The target is coatomer subunit epsilon from Rhabditida.

Target sequence: MAKSGDIDMLFEVRNNFLLGAYQNSINEAQNVRLKSDEERLARDVYMYRAYIAQNKPSIALSEINASSAPPALVAVRRFAEYMANPANRSKIVEEVEAEFNGDIPNDDTVFLMSAIIYMREQNIDNALRLLHQSDSLECRAATVQCLLKLDRVDLAAKEVKKMQEIDEDSTVTQLALAWLNTALVSLC

Starting minibinder sequence: SKEKLEALMEVNTQIYENLKKAVARRAERQGGNDEESRKKHAELQEVLDELFQESSKEIEKELEEAQ

Predicted starting complex, target first:
């Protein structure tokens, strides 16, 4: 969470990632100078998510040590495993379910990455239950996607309104608004 | 239907304009007037222009297929 007046050192990393310019996001992640472990972790999360989106999950699998990495990176690595080998997907879903039913780390990235796996498995109900544990704009955007998949445009609109109240200028908020407006046109 | 696709093109244009404004306002809060900051901002705007062209092309393809 950036404080008022602080420079957002991850602006280019995040915005290139959100806009689908994954190679640009990776290049910026490798060049940015960061002061805190929190910022370095966030950078790494975006970078490995970008590699996975480029169909390069093997990079996350080789570079993230699941036994020593922070929970956020363990969750990204699990998503890389899910994407890398369709034959292993049921095993990965079982790991997510075991964690969800047990002691899931209280981390926005863990909630988001686990919810994305549920969404790919068409388990929208469990995705929503995970996403509701986070106030992050990305988790709210994923909630909008879930509600649109359930054809609950009314609820998606309420969620987008909340996102606008939190940060109208956020790229995440504007993407969610875009998804909502596209869905509304398709209904006409 | 032609009316629905034309409405989608207008929504697509509005999406692009809103994203460009959001990125620009966010870049201004970075406080950078130097050459590097302007270059990075221009690169993000180029990404948005490419996204707009790609989405417009997909909508035009849907129009051709609907005929």
């Amino acid at each position: 969470m950036a404080k008022s007046g602080d420079i957002d050192m991850l602006f280019e990393v995040r915005n290139n990632f959100l806009l689908g310019a994954y190679q640009n996001s990776i290049n910026e992640a490798q060049n940015v100078r960061l002061k805190s472990d929190e910022e370095r972790l966030a950078r790494d999360v975006y970078m490995y998510r970008a590699y996975i989106a480029q169909n390069k999950p093997s990079i996350a699998l080789s570079e993230i040590n699941a036994s020593s990495a922070p929970p956020a990176l363990v969750a990204v690595r699990r998503f890389a495993e899910y994407m890398a080998n369709p034959a292993n997907r049921s095993k990965i879903v079982e790991e997510v379910e075991a964690e969800f039913n047990g002691d899931i780390p209280n981390d926005d990235t863990v909630f988001l990455m686990s919810a994305i796996i549920y969404m790919r498995e068409q388990n929208i109900d469990n995705a929503l239950r995970l996403l509701h544990q986070s106030d992050s704009l990305e988790c709210r955007a994923a909630t909008v996607q879930c509600l649109l998949k359930l054809d609950r445009v009314d609820l998606a609109a309420k969620e987008v309104k909340k996102m606008q109240e939190i940060d109208e200028d956020s790229t995440v908020t504007q993407l969610a608004l875009a998804w909502l407006n596209t869905a509304l046109v398709s209904l006409c | 239907s032609k009316e629905k696709l034309e409405a989608l093109m207008e929504v697509n244009t509005q999406i692009y304009e809103n994203l460009k404004k959001a990125v620009a306002r966010r870049a201004e809060r970075q406080g950078g007037n130097d050459e590097e900051s302007r270059k990075k901002h221009a690169e993000l705007q180029e990404v948005l222009d490419e996204l707009f062209q790609e989405s417009s092309k997909e909508i035009e393809k849907e129009l051709e297929e609907a005929q």

All structures and binding outcomes here were predicted by computation, and none was measured in an experiment.

The first candidate changed binder Leu19 to Phe, a mutation predicted to be detrimental to binding relative to the parent (the best design so far, here the starting one). From the binder's first helix, the leucine had rested against target Gln174 and Leu175. The variant could not be placed reliably on the target, perhaps because a rigid aromatic ring was too bulky for that space.

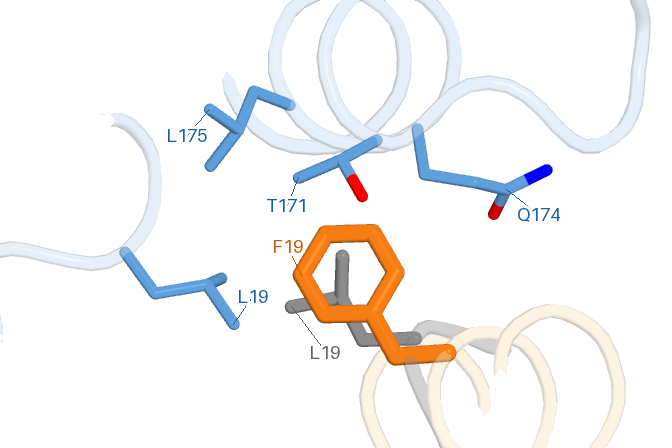
Binder Leu19 to Phe near target Leu19, Thr171, Gln174 and Leu175, with the old side chain gray, the new one orange and target residues blue. Throughout, dashed lines are the polar contacts of just the one model drawn; a bond that most other predictions lack is treated as absent in the text.

When the Leu44 to Ser variant was set against the parent, its predicted binding was inferior. Leu44, on the binder's second helix, had lain against target Phe11, Asn15 and Asn16. No dependable binding arrangement emerged with serine, which was probably too small and polar to cover the phenylalanine ring.

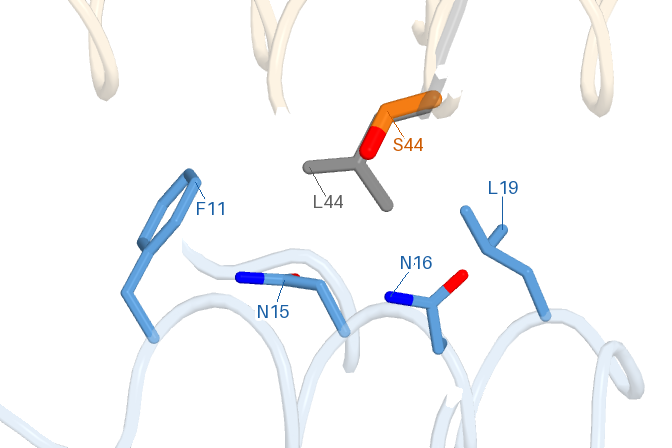
Binder Leu44 to Ser, overlaid on the parent's pose, with target Phe11, Asn15, Asn16 and Leu19.

According to the prediction, the Leu44 to Lys candidate bound worse than the parent. Its position on the target was uncertain. Lysine had the length to reach the leucine's partners, but may have brought a charge into a spot better suited to a hydrocarbon.

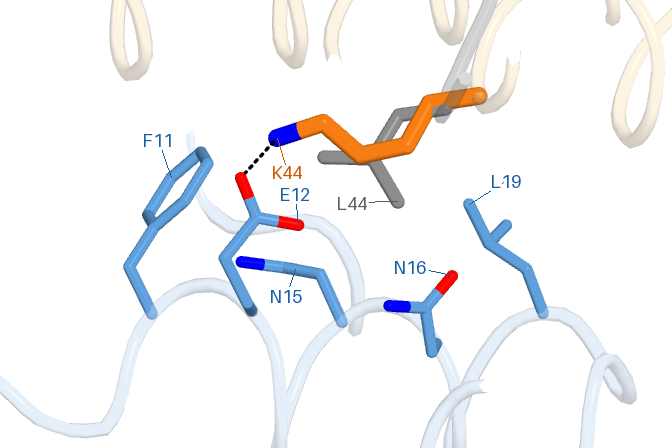
Binder Leu44 to Lys beside target Phe11, Glu12, Asn15, Asn16 and Leu19.

Carrying Leu44 to Asn, the binder was expected to bind more weakly than the parent. Again the complex was poorly defined. Since asparagine is close to leucine in shape, this suggested that nonpolar character mattered here, despite the two target asparagines nearby.

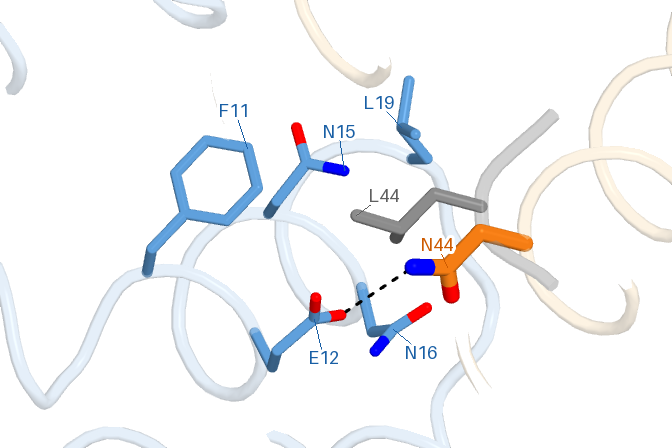
Binder Leu44 to Asn beside target Phe11, Glu12, Asn15, Asn16 and Leu19.

Mutating binder Ala7 to Trp was likely detrimental to binding, as modelled against the parent. The alanine, early in the first helix, had only grazed target Val185. Tryptophan might have enlarged that contact, but the prediction settled on no clear arrangement, possibly because the large ring had no room.

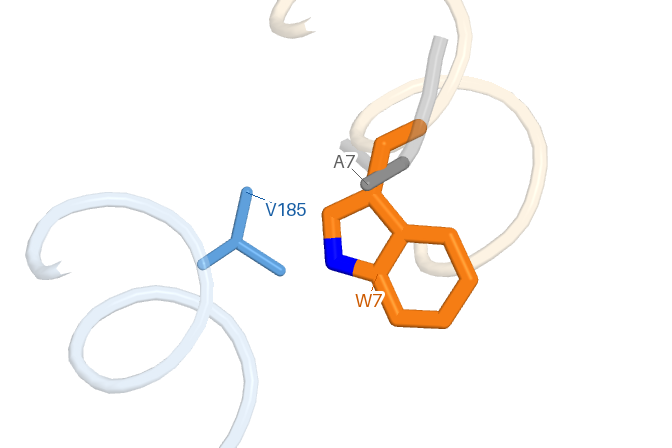
Binder Ala7 to Trp next to target Val185.

Compared with the parent, the Lys4 to His candidate was about equal in computed binding. Near the binder's N-terminus, the lysine had hydrogen-bonded to the backbone of target Ser186. Histidine bonded instead to the backbone of Cys188 and leaned on that residue. Elsewhere, binder Val23 met target Phe11, while binder Leu19 lost target Leu175. These exchanges apparently balanced, and Lys4 was retained.

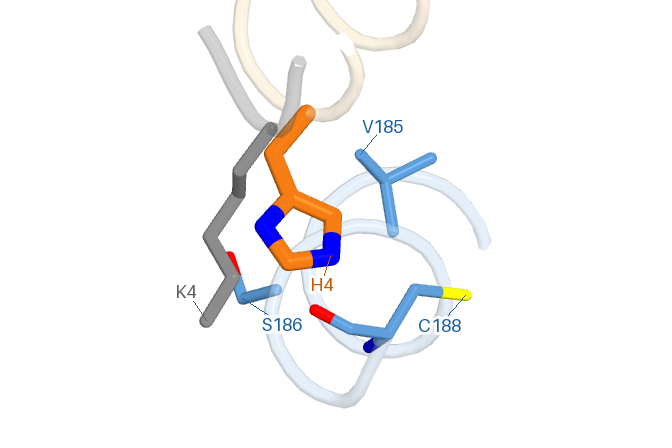
Binder Lys4 to His with target Val185, Ser186 and Cys188.

The prediction had the Leu48 to Gln variant binding worse than the parent. Leu48, on the binder's second helix, had sat against target Leu19, a neighbor it shared with binder Leu51. The glutamine variant had no trustworthy placement, plausibly because an amide made a poor partner in this cluster of leucines.

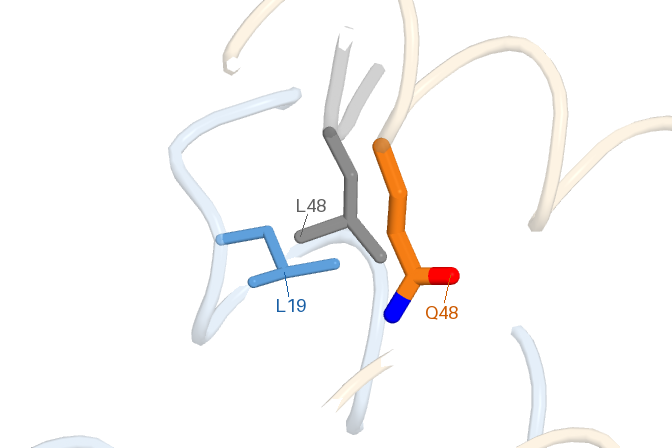
Binder Leu48 to Gln facing target Leu19.

With Leu48 to Asn, the binder's predicted binding also fell below the parent's. The shorter amide likewise left the complex unresolved, consistent with a need for a nonpolar side chain against target Leu19.

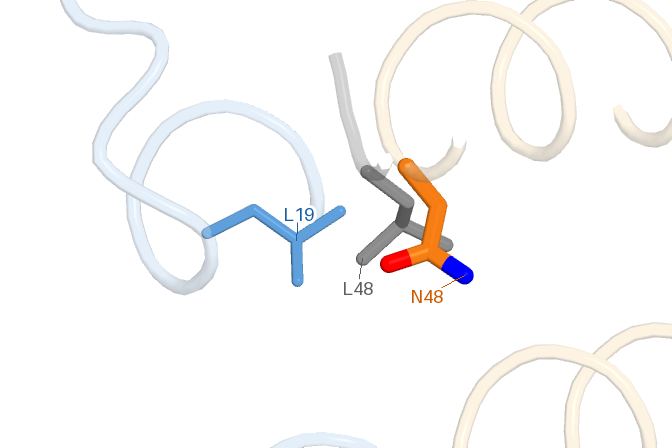
Binder Leu48 to Asn facing target Leu19.

Changing binder Gln30 to Met was predicted to harm binding relative to the parent. At the end of the first helix, the glutamine had touched target Asp8 and Phe11 and hydrogen-bonded to the Asp8 backbone. Methionine has similar reach but no amide, and losing that bond may explain why no convincing arrangement was found.

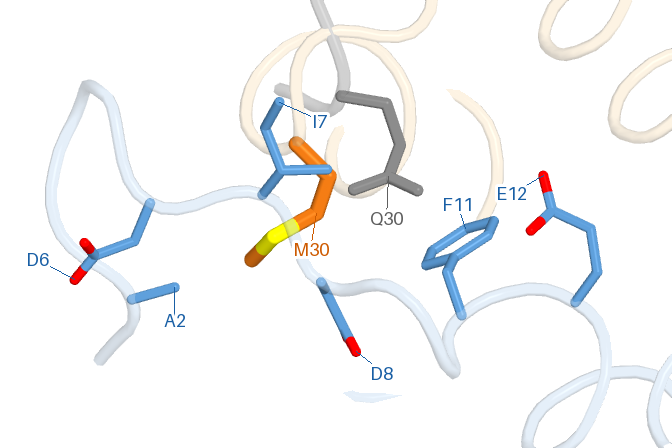
Binder Gln30 to Met among target Ala2, Asp6, Ile7, Asp8, Phe11 and Glu12.

The Leu44 to Ile candidate was weighed against the parent, and its computed binding was superior. Where leucine had touched target Phe11, Asn15 and Asn16, isoleucine lay against Phe11 and Glu12. Binder Val23 also reached Phe11, binder Lys4 settled against target Cys188, and binder Glu43 was no longer close to the like charge of target Glu28. Unlike serine, lysine and asparagine, isoleucine kept the position hydrophobic, and its earlier branch may have fitted the ring better. This candidate became the parent.

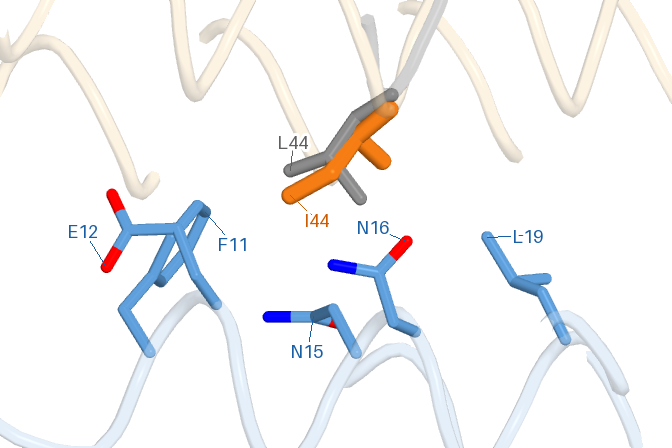
Binder Leu44 to Ile with target Phe11, Glu12, Asn15, Asn16 and Leu19.

By prediction, the His41 to Leu variant bound far better than the new parent. The histidine, on the binder's second helix, had contacted target Phe11 and hydrogen-bonded to Glu12, whereas leucine only brushed Phe11. Binder Ala22 gained contact with target Gln174, and binder Ala27 with Phe11. However, binder Lys40 lost target Glu28, binder Ile44 lost Glu12, and binder Glu43 came near the negative charge of Glu12. These contacts did not readily explain so large a gain, though leucine's preference for helices may have helped. The mutation was carried forward alongside Ile44.

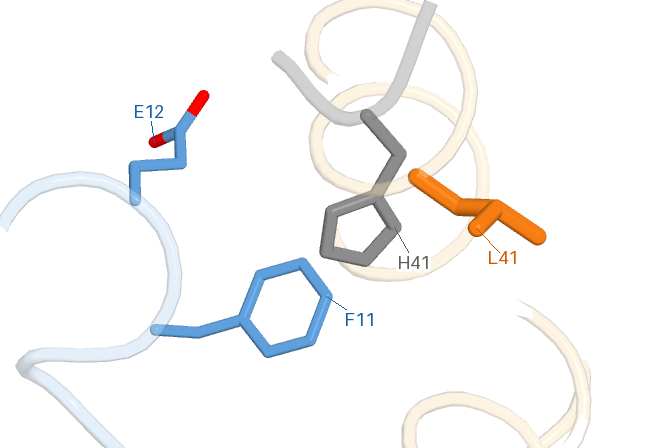
Binder His41 to Leu near target Phe11 and Glu12.

Carrying Ile44 to Ser, the binder was predicted to bind far worse than the parent. The isoleucine had by then been resting on target Phe11 and Asn15, and with serine the binder's placement again became doubtful. Leu41 evidently could not stand in for a hydrophobic side chain at binder position 44.

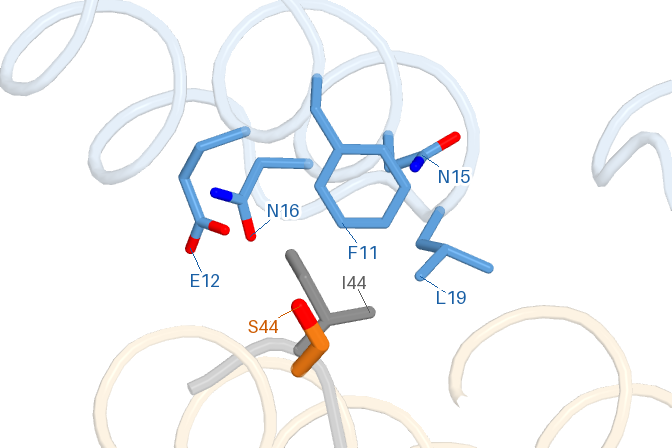
Binder Ile44 to Ser with target Phe11, Glu12, Asn15, Asn16 and Leu19.

The mutation of binder Arg26 to Gln was predicted to be strongly beneficial relative to the parent. From the first helix, the arginine had formed a salt bridge with target Asp167. Glutamine instead lay against target Phe11 and hydrogen-bonded to Arg14, Asn15, Thr171 and the backbone of Asp169. Binder Arg29 took up the salt bridge to Asp167, while binder Ala22 lost target Gln174.

A neutral amide can both donate and accept hydrogen bonds, which probably suited this mixed polar site better than a positive charge beside target Arg14. This candidate, with Gln26, Leu41 and Ile44, became the parent.

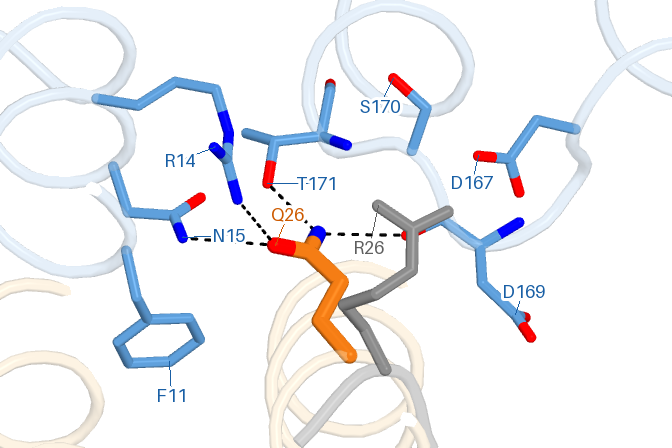
Binder Arg26 to Gln among target Phe11, Arg14, Asn15, Asp167, Asp169, Ser170 and Thr171.

Set against that parent, the Leu8 to Phe variant was essentially indistinguishable in predicted binding. The leucine, on the binder's first helix, had made only glancing contact with target Thr182 and Val185, and phenylalanine pressed more fully on both. The extra contact brought no evident benefit, perhaps because it lay toward the rim of the interface, so Leu8 stayed.

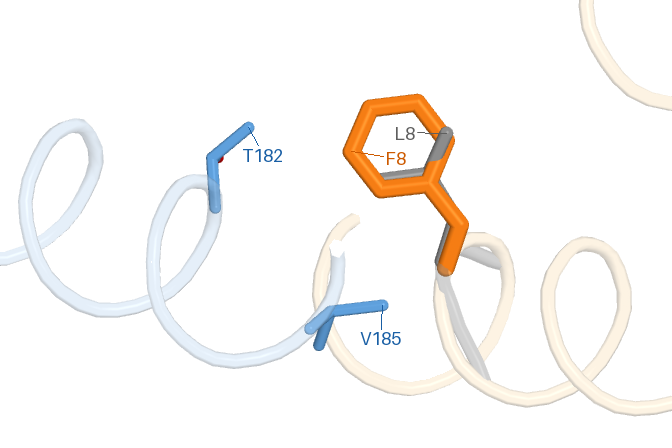
Binder Leu8 to Phe against target Thr182 and Val185.

According to the prediction, the Gly32 to Lys candidate bound much as the parent did. Neither residue, in the loop between the binder's helices, made a lasting contact with the target, which probably explained the tolerance. A contact between binder Leu19 and target Leu19 disappeared without apparent cost. The mutation was not kept.

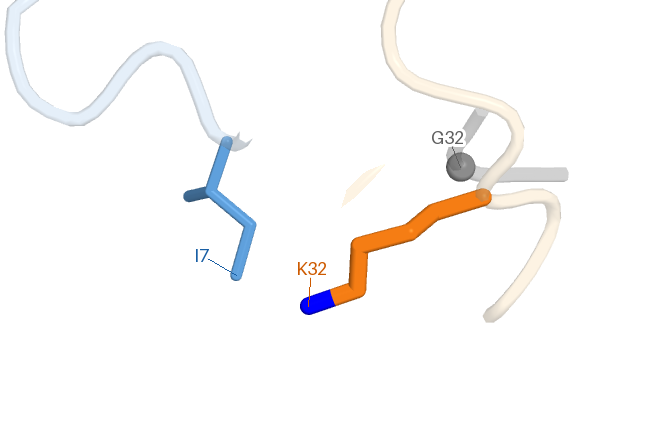
Binder Gly32 to Lys near target Ile7.

With Leu48 to Phe, the binder was expected to bind far worse than the parent. Phenylalanine still touched target Leu19, as the leucine had, but binder Gln26 lost its hydrogen bond to target Arg14, binder Lys40 lost target Phe11, and binder Glu43 approached the like-charged target Glu28. The larger ring may have nudged the binder out of its seat. Taken with the glutamine and asparagine results, this suggested that the position needed both leucine's nonpolar surface and its size.

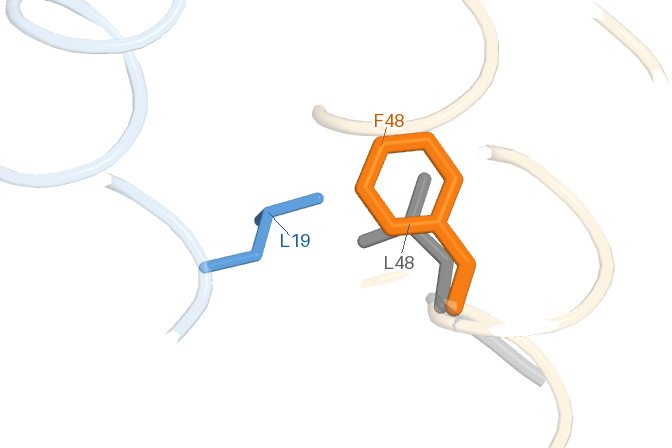
Binder Leu48 to Phe facing target Leu19.

The best design overall combined Arg26 to Gln, His41 to Leu and Leu44 to Ile. It was predicted to bind far better than the starting design, through a confidently modelled interface.

Final sequence: SKEKLEALMEVNTQIYENLKKAVARQAERQGGNDEESRKKLAEIQEVLDELFQESSKEIEKELEEAQ

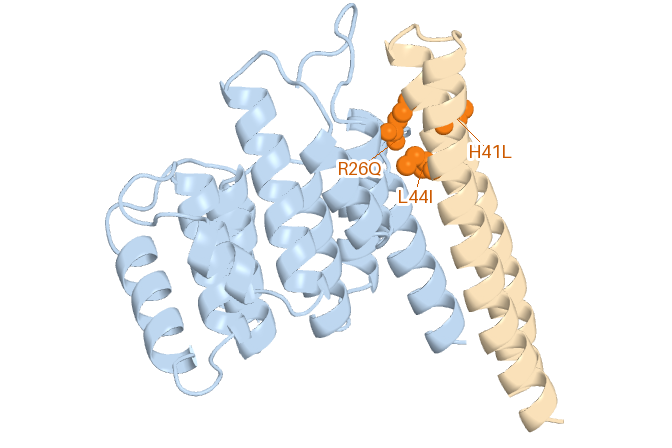
The whole final complex, with the target pale blue, the binder pale orange and the side chains that differ from the start as orange spheres.

The predictions favored a binder that covered target Phe11 and Leu19 with well-fitted aliphatic side chains. Binder position 44 did best with isoleucine against Phe11, while position 48 preferred leucine against target Leu19, flanked by binder Val47 and Leu51. Leucine was also preferred to phenylalanine at binder position 19, against target Gln174 and Leu175, and to histidine at position 41, for reasons that remained unclear. Binder Val11 and Ile15 extended the interface along target Ala178, Asn181 and Val185, though neither was varied.

At the polar part of the site, the predictions favored glutamine at binder position 26, bonding to target Arg14, Asn15, Thr171 and the Asp169 backbone, and at position 30, bonding to the Asp8 backbone. Binder Arg25 and Arg29 supplied positive partners for target Asp169 and Asp167. Binder positions 4, 8 and 32 each tolerated the one substitution tried. The changes to avoid, by these predictions, were polar or charged side chains at binder position 44, amides at 48, methionine in place of Gln30, and bulky aromatic rings at 7, 19 and 48.